The target is a MobA-like NTP transferase domain-containing protein from Aeromicrobium.

Target sequence: MIDAVVLAGGRGTRLGGRDKASIEIEGESLLRRAVDGARSAGCRDIVVVGPPRDEWKGIIQVREKPAYGGPVAALAAAIEHLEGDEVLLLAVDLRHAALVARHLVSLPSPRIGTVLVDGSGAEQWLASRWRTAELRGSLLGDHRDQALRRVLGVLEPQRVPVGDEVVRDIDTPADLETR

Starting minibinder sequence: MKSREELEREIRRKIADLKREIYERYPEARKGVYKRPVEYAIKNMFLGNIENLKRQGYTLDEAFEIAKRLFKEAGFKVDEEDLRKAAERLYASQ

All structures and binding outcomes described here are computed predictions rather than measurements.

## Variant 1: I22A/P37M

In the starting design, the first parent, binder I22 in helix 1 grazes target L140, and P37 in helix 3 grazes target A133 and G137. I22A/P37M is predicted to weaken binding. The variant cannot be placed reliably, and either substitution could be responsible.

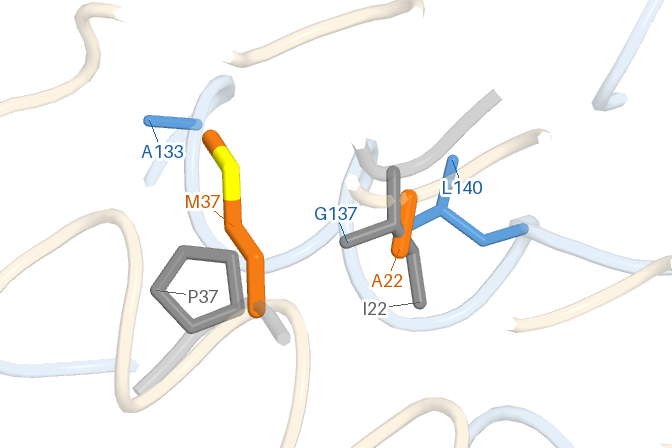
I22A/P37M, with old side chains in gray, new ones in orange, and target A133, G137 and L140 in blue. Each close-up shows one of several predicted models, with close polar atoms joined by dashes; the text counts only contacts that most of the models share.

## Variant 2: L18E/E51Q

L18E/E51Q replaces a helix 1 leucine lying against target L140 and a helix 3 glutamate paired with target R150. The result is a far poorer predicted binder, with an uncertain pose. Placing a charge beside a hydrophobic side chain and removing a salt bridge may both contribute.

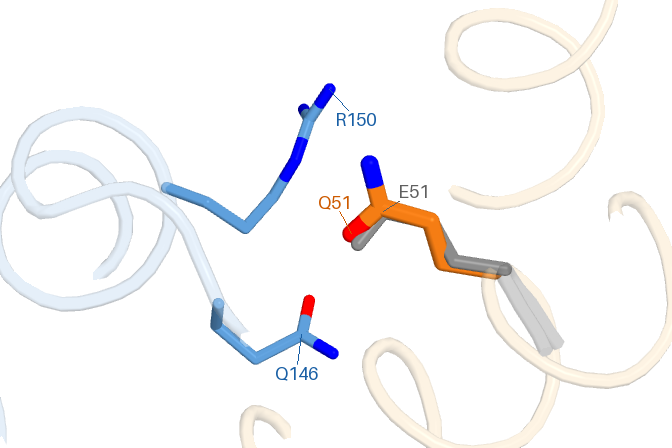
E51Q, overlaid on the parent's pose, with target Q146 and R150.

## Variant 3: S93N

S93N alters a loop residue near the binder's C-terminus that has no stable target contact. The substitution is computed to be neutral and is not kept. Although binder N44 gains contact with target V151, N93 stays unengaged, which probably explains the indifference.

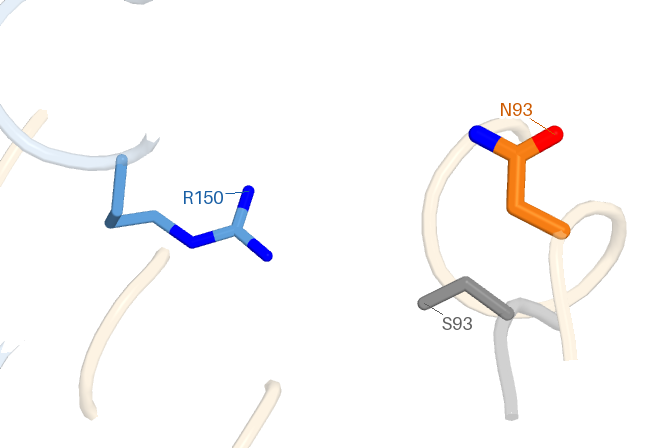
S93N with target R150.

## Variant 4: A41P/K43E

In binder helix 3, A41 rests on target L140 and K43 on target V154. A41P/K43E is expected to hurt. No dependable complex emerges; proline may distort the helix, and the charge reversal may carry its own cost.

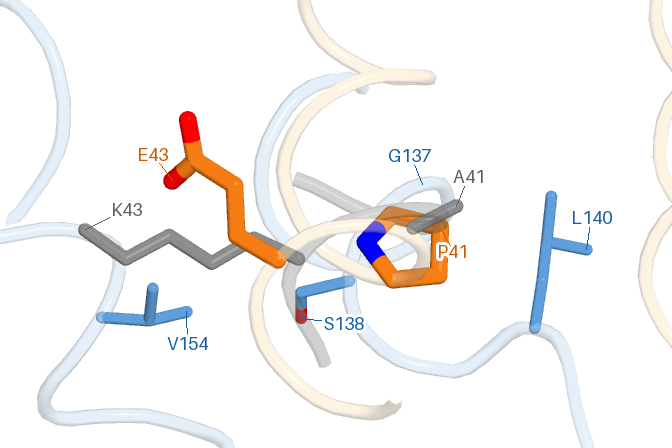
A41P/K43E with target G137, S138, L140 and V154.

## Variant 5: A41E/R55Q

A41E/R55Q changes the alanine against target L140 together with R55, a helix 3 residue without a steady partner. The pair is computed to be strongly unfavorable and leaves the binding mode unresolved. Glutamate is plausibly too large and polar for the alanine's place.

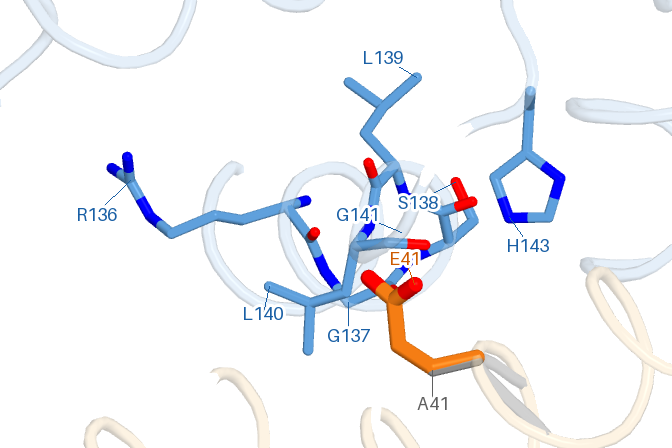
A41E, overlaid on the parent's pose, with target R136 through G141 and H143.

## Variant 6: N44A/M45Q

In binder helix 3, N44 hydrogen-bonds to the backbone of target S138 and V151 and contacts H143 and V154, while binder M45 brushes target G141, D142 and H143. N44A/M45Q is predicted to strengthen binding greatly, and this variant becomes the parent.

A44 now sits against target S138, and Q45 against target H143. Binder K14 gains a salt bridge to target D145, while binder Y40 meets target I112 and loses its hydrogen bond to E134. A smaller residue at 44 may let the helix settle better, outweighing the lost hydrogen bonds, but the two substitutions cannot be separated.

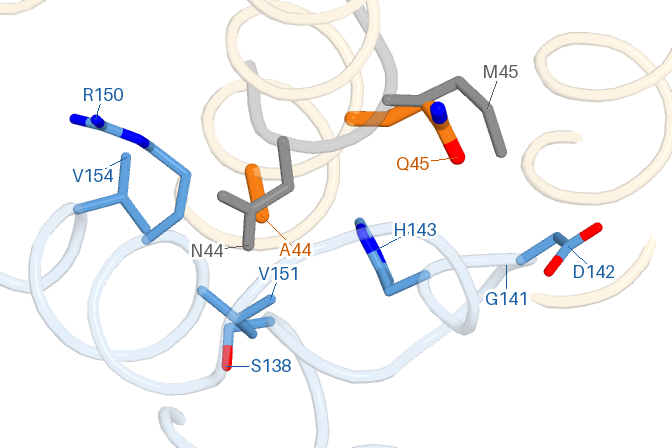
N44A/M45Q with target S138, G141 through H143, V151 and V154.

## Variant 7: R25A/A41D

Binder R25, in helix 1, forms a salt bridge with target E80 while lying against the like-charged R136; binder A41 now contacts target G137 and L140. R25A/A41D is expected to hurt severely. The pose is indeterminate, but the lost ion pair and a carboxylate beside L140 are both likely liabilities.

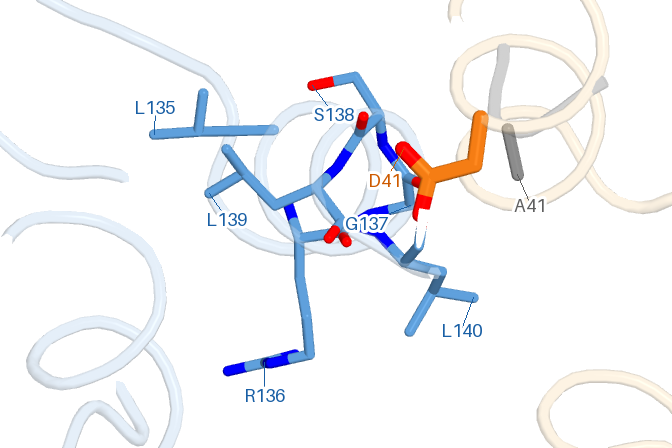
A41D, overlaid on the parent's pose, with target L135 through L140.

## Variant 8: L18I/P37G

L18I/P37G changes the leucine on target L140 and the proline now resting on target A133 and E134. This variant is a much poorer predicted binder. I18 reaches target L140 and G141, but G37 only skims target A133 and G137. Binder K14 and Q45 also lose their contacts with target D145 and H143. Flexible glycine may loosen helix 3, or β-branched isoleucine may shift helix 1.

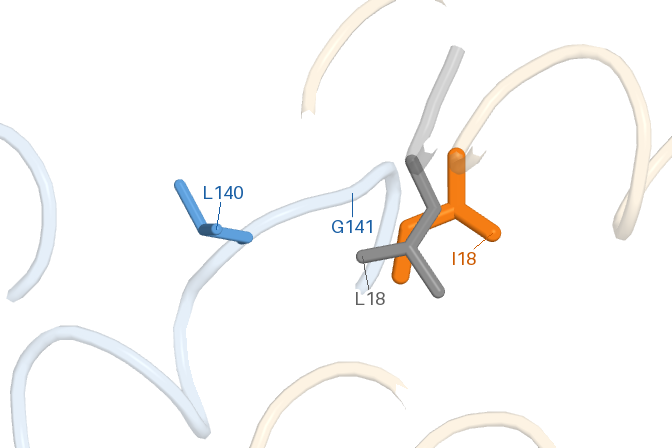
L18I with target L140 and G141.

## Variant 9: E21Y

Binder E21, in helix 1, hydrogen-bonds to the backbone of target G141. E21Y alone is predicted to weaken binding sharply, and no trustworthy arrangement is found. The carboxylate probably secures this target loop in a way that a bulky aromatic ring cannot.

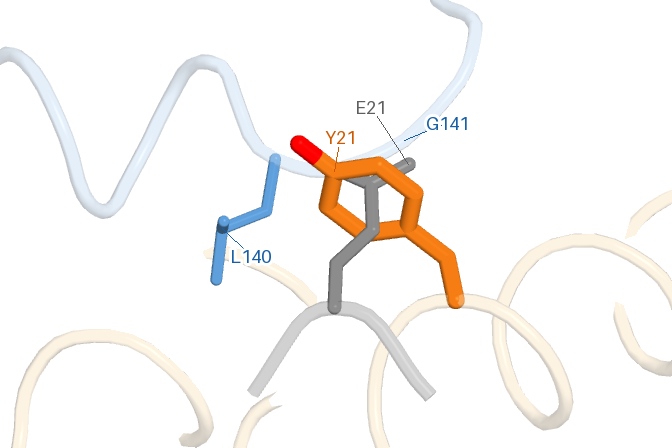
E21Y with target L140 and G141.

## Variant 10: Y26V

Y26V shortens a binder loop residue in only marginal contact with target A133 and L140. It is computed to be highly unfavorable, with no well-defined pose. Such light contacts do not explain the loss; tyrosine may instead support the binder's own fold.

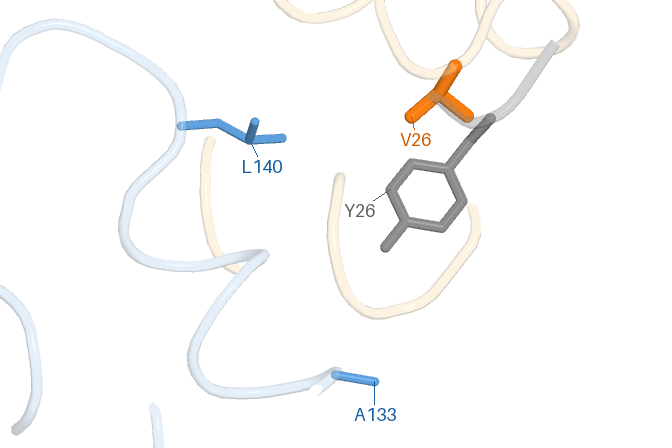
Y26V with target A133 and L140.

## Variant 11: K43R/R89E

Binder K43 and R89, the latter in helix 5, both form salt bridges with target E156, and K43 also touches target V154. K43R/R89E is expected to hurt considerably. R43 preserves both of the lysine's interactions, whereas E89 disengages from the target. Charge reversal near E156 is therefore the likelier cause, although it is not tested alone.

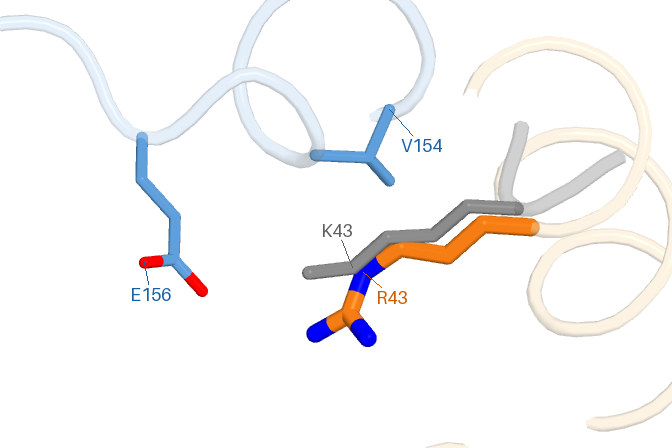
K43R with target V154 and E156.

## Variant 12: A41H

A41H puts an imidazole ring where the binder's methyl group meets target G137 and L140. The substitution is predicted to weaken binding greatly. The binder has no reliable placement, suggesting that there is too little room here for a large side chain.

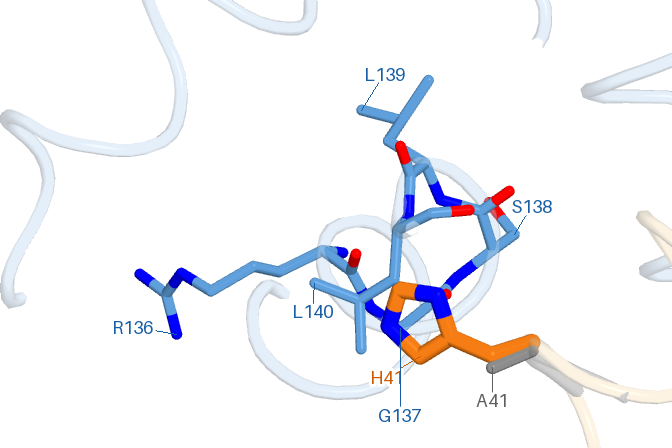
A41H, overlaid on the parent's pose, with target R136 through L140.

## Variant 13: R25Y/A41S

R25Y/A41S replaces the arginine beside target E80 and R136 and the alanine against target G137 and L140. The combination is computed to be very unfavorable. Binder Y25, S41 and Y26 all contact target L140, but the E80 salt bridge and the contact from position 41 to G137 disappear. Extra packing apparently cannot offset those losses or the cost of burying a hydroxyl.

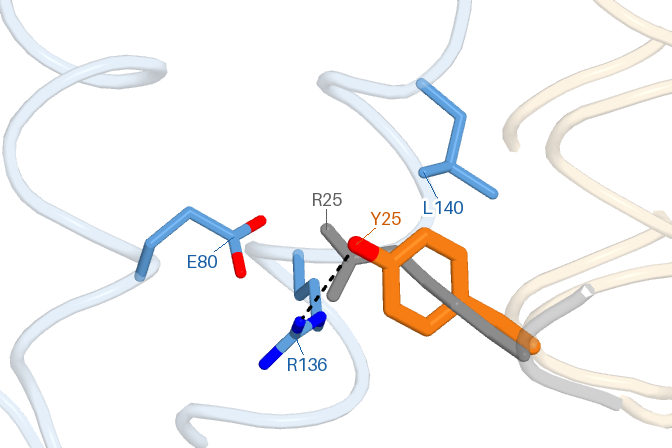
R25Y with target E80, R136 and L140.

## Variant 14: A16R

Binder A16, in helix 1, has no persistent contact with the target. A16R is expected to help and is carried forward. R16 likewise finds no partner, yet binder Q45 gains a hydrogen bond to the target D142 backbone, and binder N52 bonds to target D145 and Q146. The benefit seems indirect, and the contacts do not reveal how it arises.

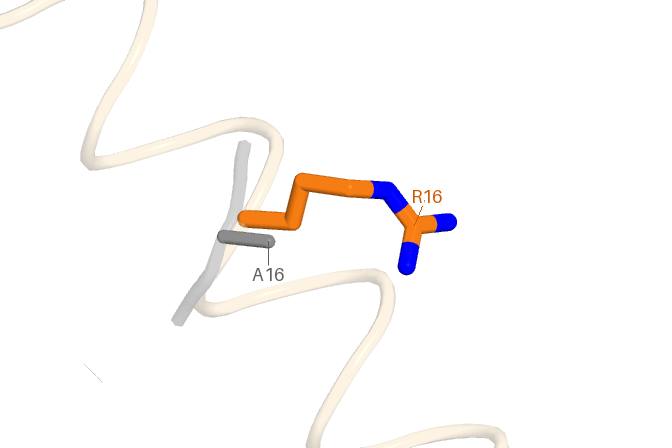
A16R, with no target residue near enough to be drawn.

## Variant 15: R36P/Y40H

In binder helix 3, R36 pairs with target E134 and hydrogen-bonds to the backbone of the like-charged target R111. Binder Y40 lies across target I112, E134, S138 and L155. R36P/Y40H gives a poorer predicted binder. H40 gains a hydrogen bond to E134 but leaves I112, P36 scarcely reaches E134, and binder P37 loses target A133. The new bond probably cannot repay the lost salt bridge and packing.

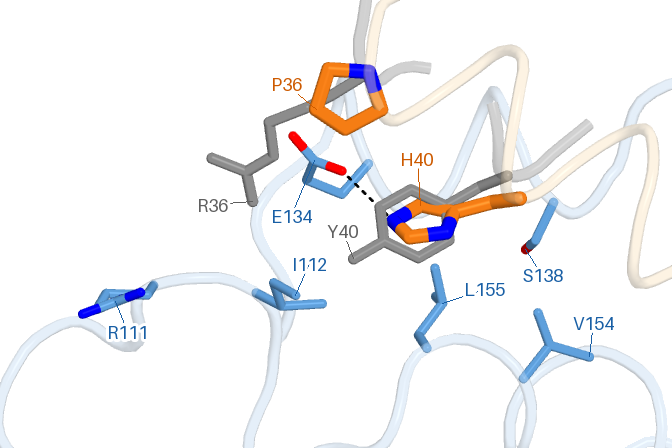
R36P/Y40H with target R111, I112, E134, S138, V154 and L155.

## Variant 16: Y40F/Q45N

Y40F/Q45N removes the hydroxyl from that same ring and shortens binder Q45, which touches target H143 and bonds to the D142 backbone. The pair is computed to be favorable and enters the parent. F40 retains target I112, E134, S138 and L155, while N45 hydrogen-bonds to the target L140 backbone. Shedding a hydroxyl that no longer bonds to the target may ease burial, or the shorter amide may fit the loop better.

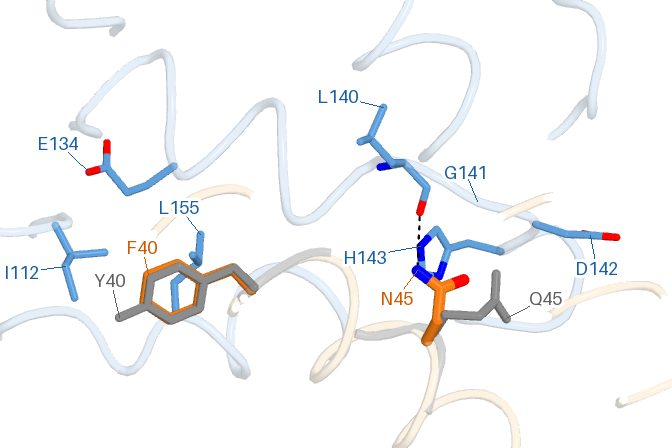
Y40F/Q45N with target I112, E134, L140 through H143 and L155.

## Variant 17: R36D/G48R

R36D/G48R changes the arginine engaging target R111 and E134 and a helix 3 glycine whose backbone bonds to target Q146. Together they are predicted to weaken binding.

D36 brings negative charge beside E134, while R48 contacts target V151 and bonds to the S138 backbone. Binder L47 and R89 gain packing against target V154 and E156, but F40 loses target S138 and L155, K43 loses V154, and binder R55 approaches target R150. Both repulsion and displacement of helix 3 are plausible causes.

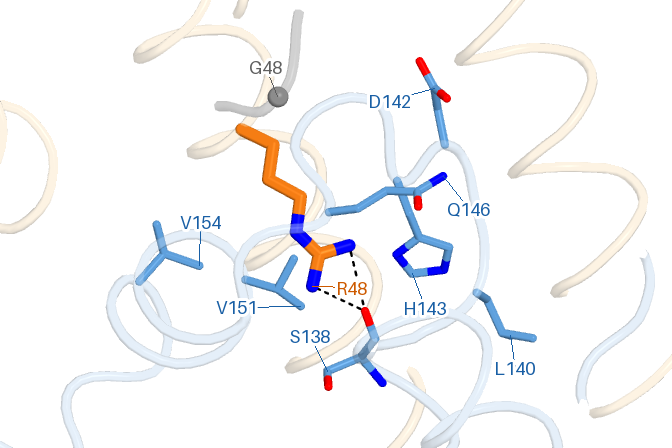
G48R with target S138, Q146, V151 and neighboring residues.

## Variant 18: R36W/P37Q

R36W/P37Q replaces the same partner of target R111 and E134, along with the proline on target A133. It is expected to hurt badly, and the bound orientation becomes unclear. Tryptophan cannot reproduce the salt bridge, and losing proline may reshape this part of helix 3.

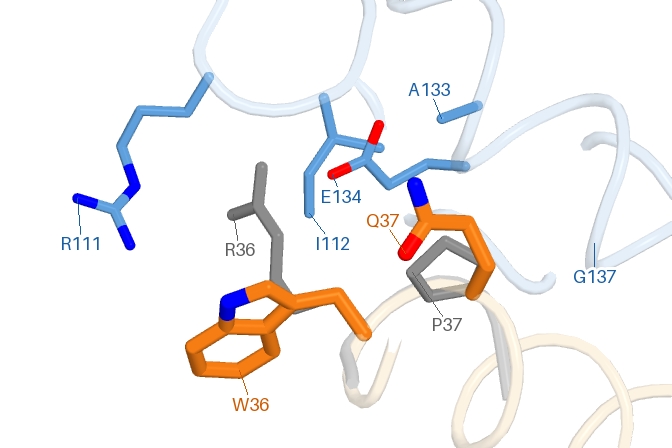
R36W/P37Q, overlaid on the parent's pose, with target R111, I112, A133, E134 and G137.

## The final design and the target's preferences

The best design is variant 16, which carries A16R/Y40F/N44A/M45N relative to the start. It is a far better predicted binder than the starting design, with a confidently modelled interface.

Final sequence: MKSREELEREIRRKIRDLKREIYERYPEARKGVYKRPVEFAIKANFLGNIENLKRQGYTLDEAFEIAKRLFKEAGFKVDEEDLRKAAERLYASQ

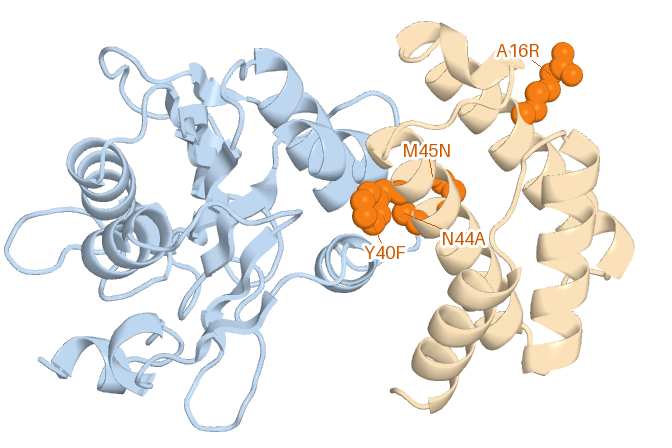
The final complex, with the target in pale blue, the binder in pale orange and side chains that differ from the start as orange spheres.

The predictions favor a closely fitted nonpolar center: binder L18 and a small A41 against target L140, A44 against target S138 and V154, and an aromatic F40 across target I112, E134, S138 and L155. Beside it, they favor hydrogen bonds to the target's L140–Q146 loop, supplied by binder E21, N45, N52, R55 and the G48 backbone. Complementary charges surround these contacts, with binder K14, R25, R36 and E51 meeting target D145, E80, E134 and R150, respectively, and binder K43 and R89 sharing target E156.

Single substitutions support keeping binder E21, Y26 and A41 and adopting R16; the other preferences are inferred from paired changes or modelled contacts alone. The predictions disfavor variants that put bulk, charge or proline at binder position 41, replace L18 or P37, enlarge G48, or remove the charged partners of target E80, E134, R150 and E156.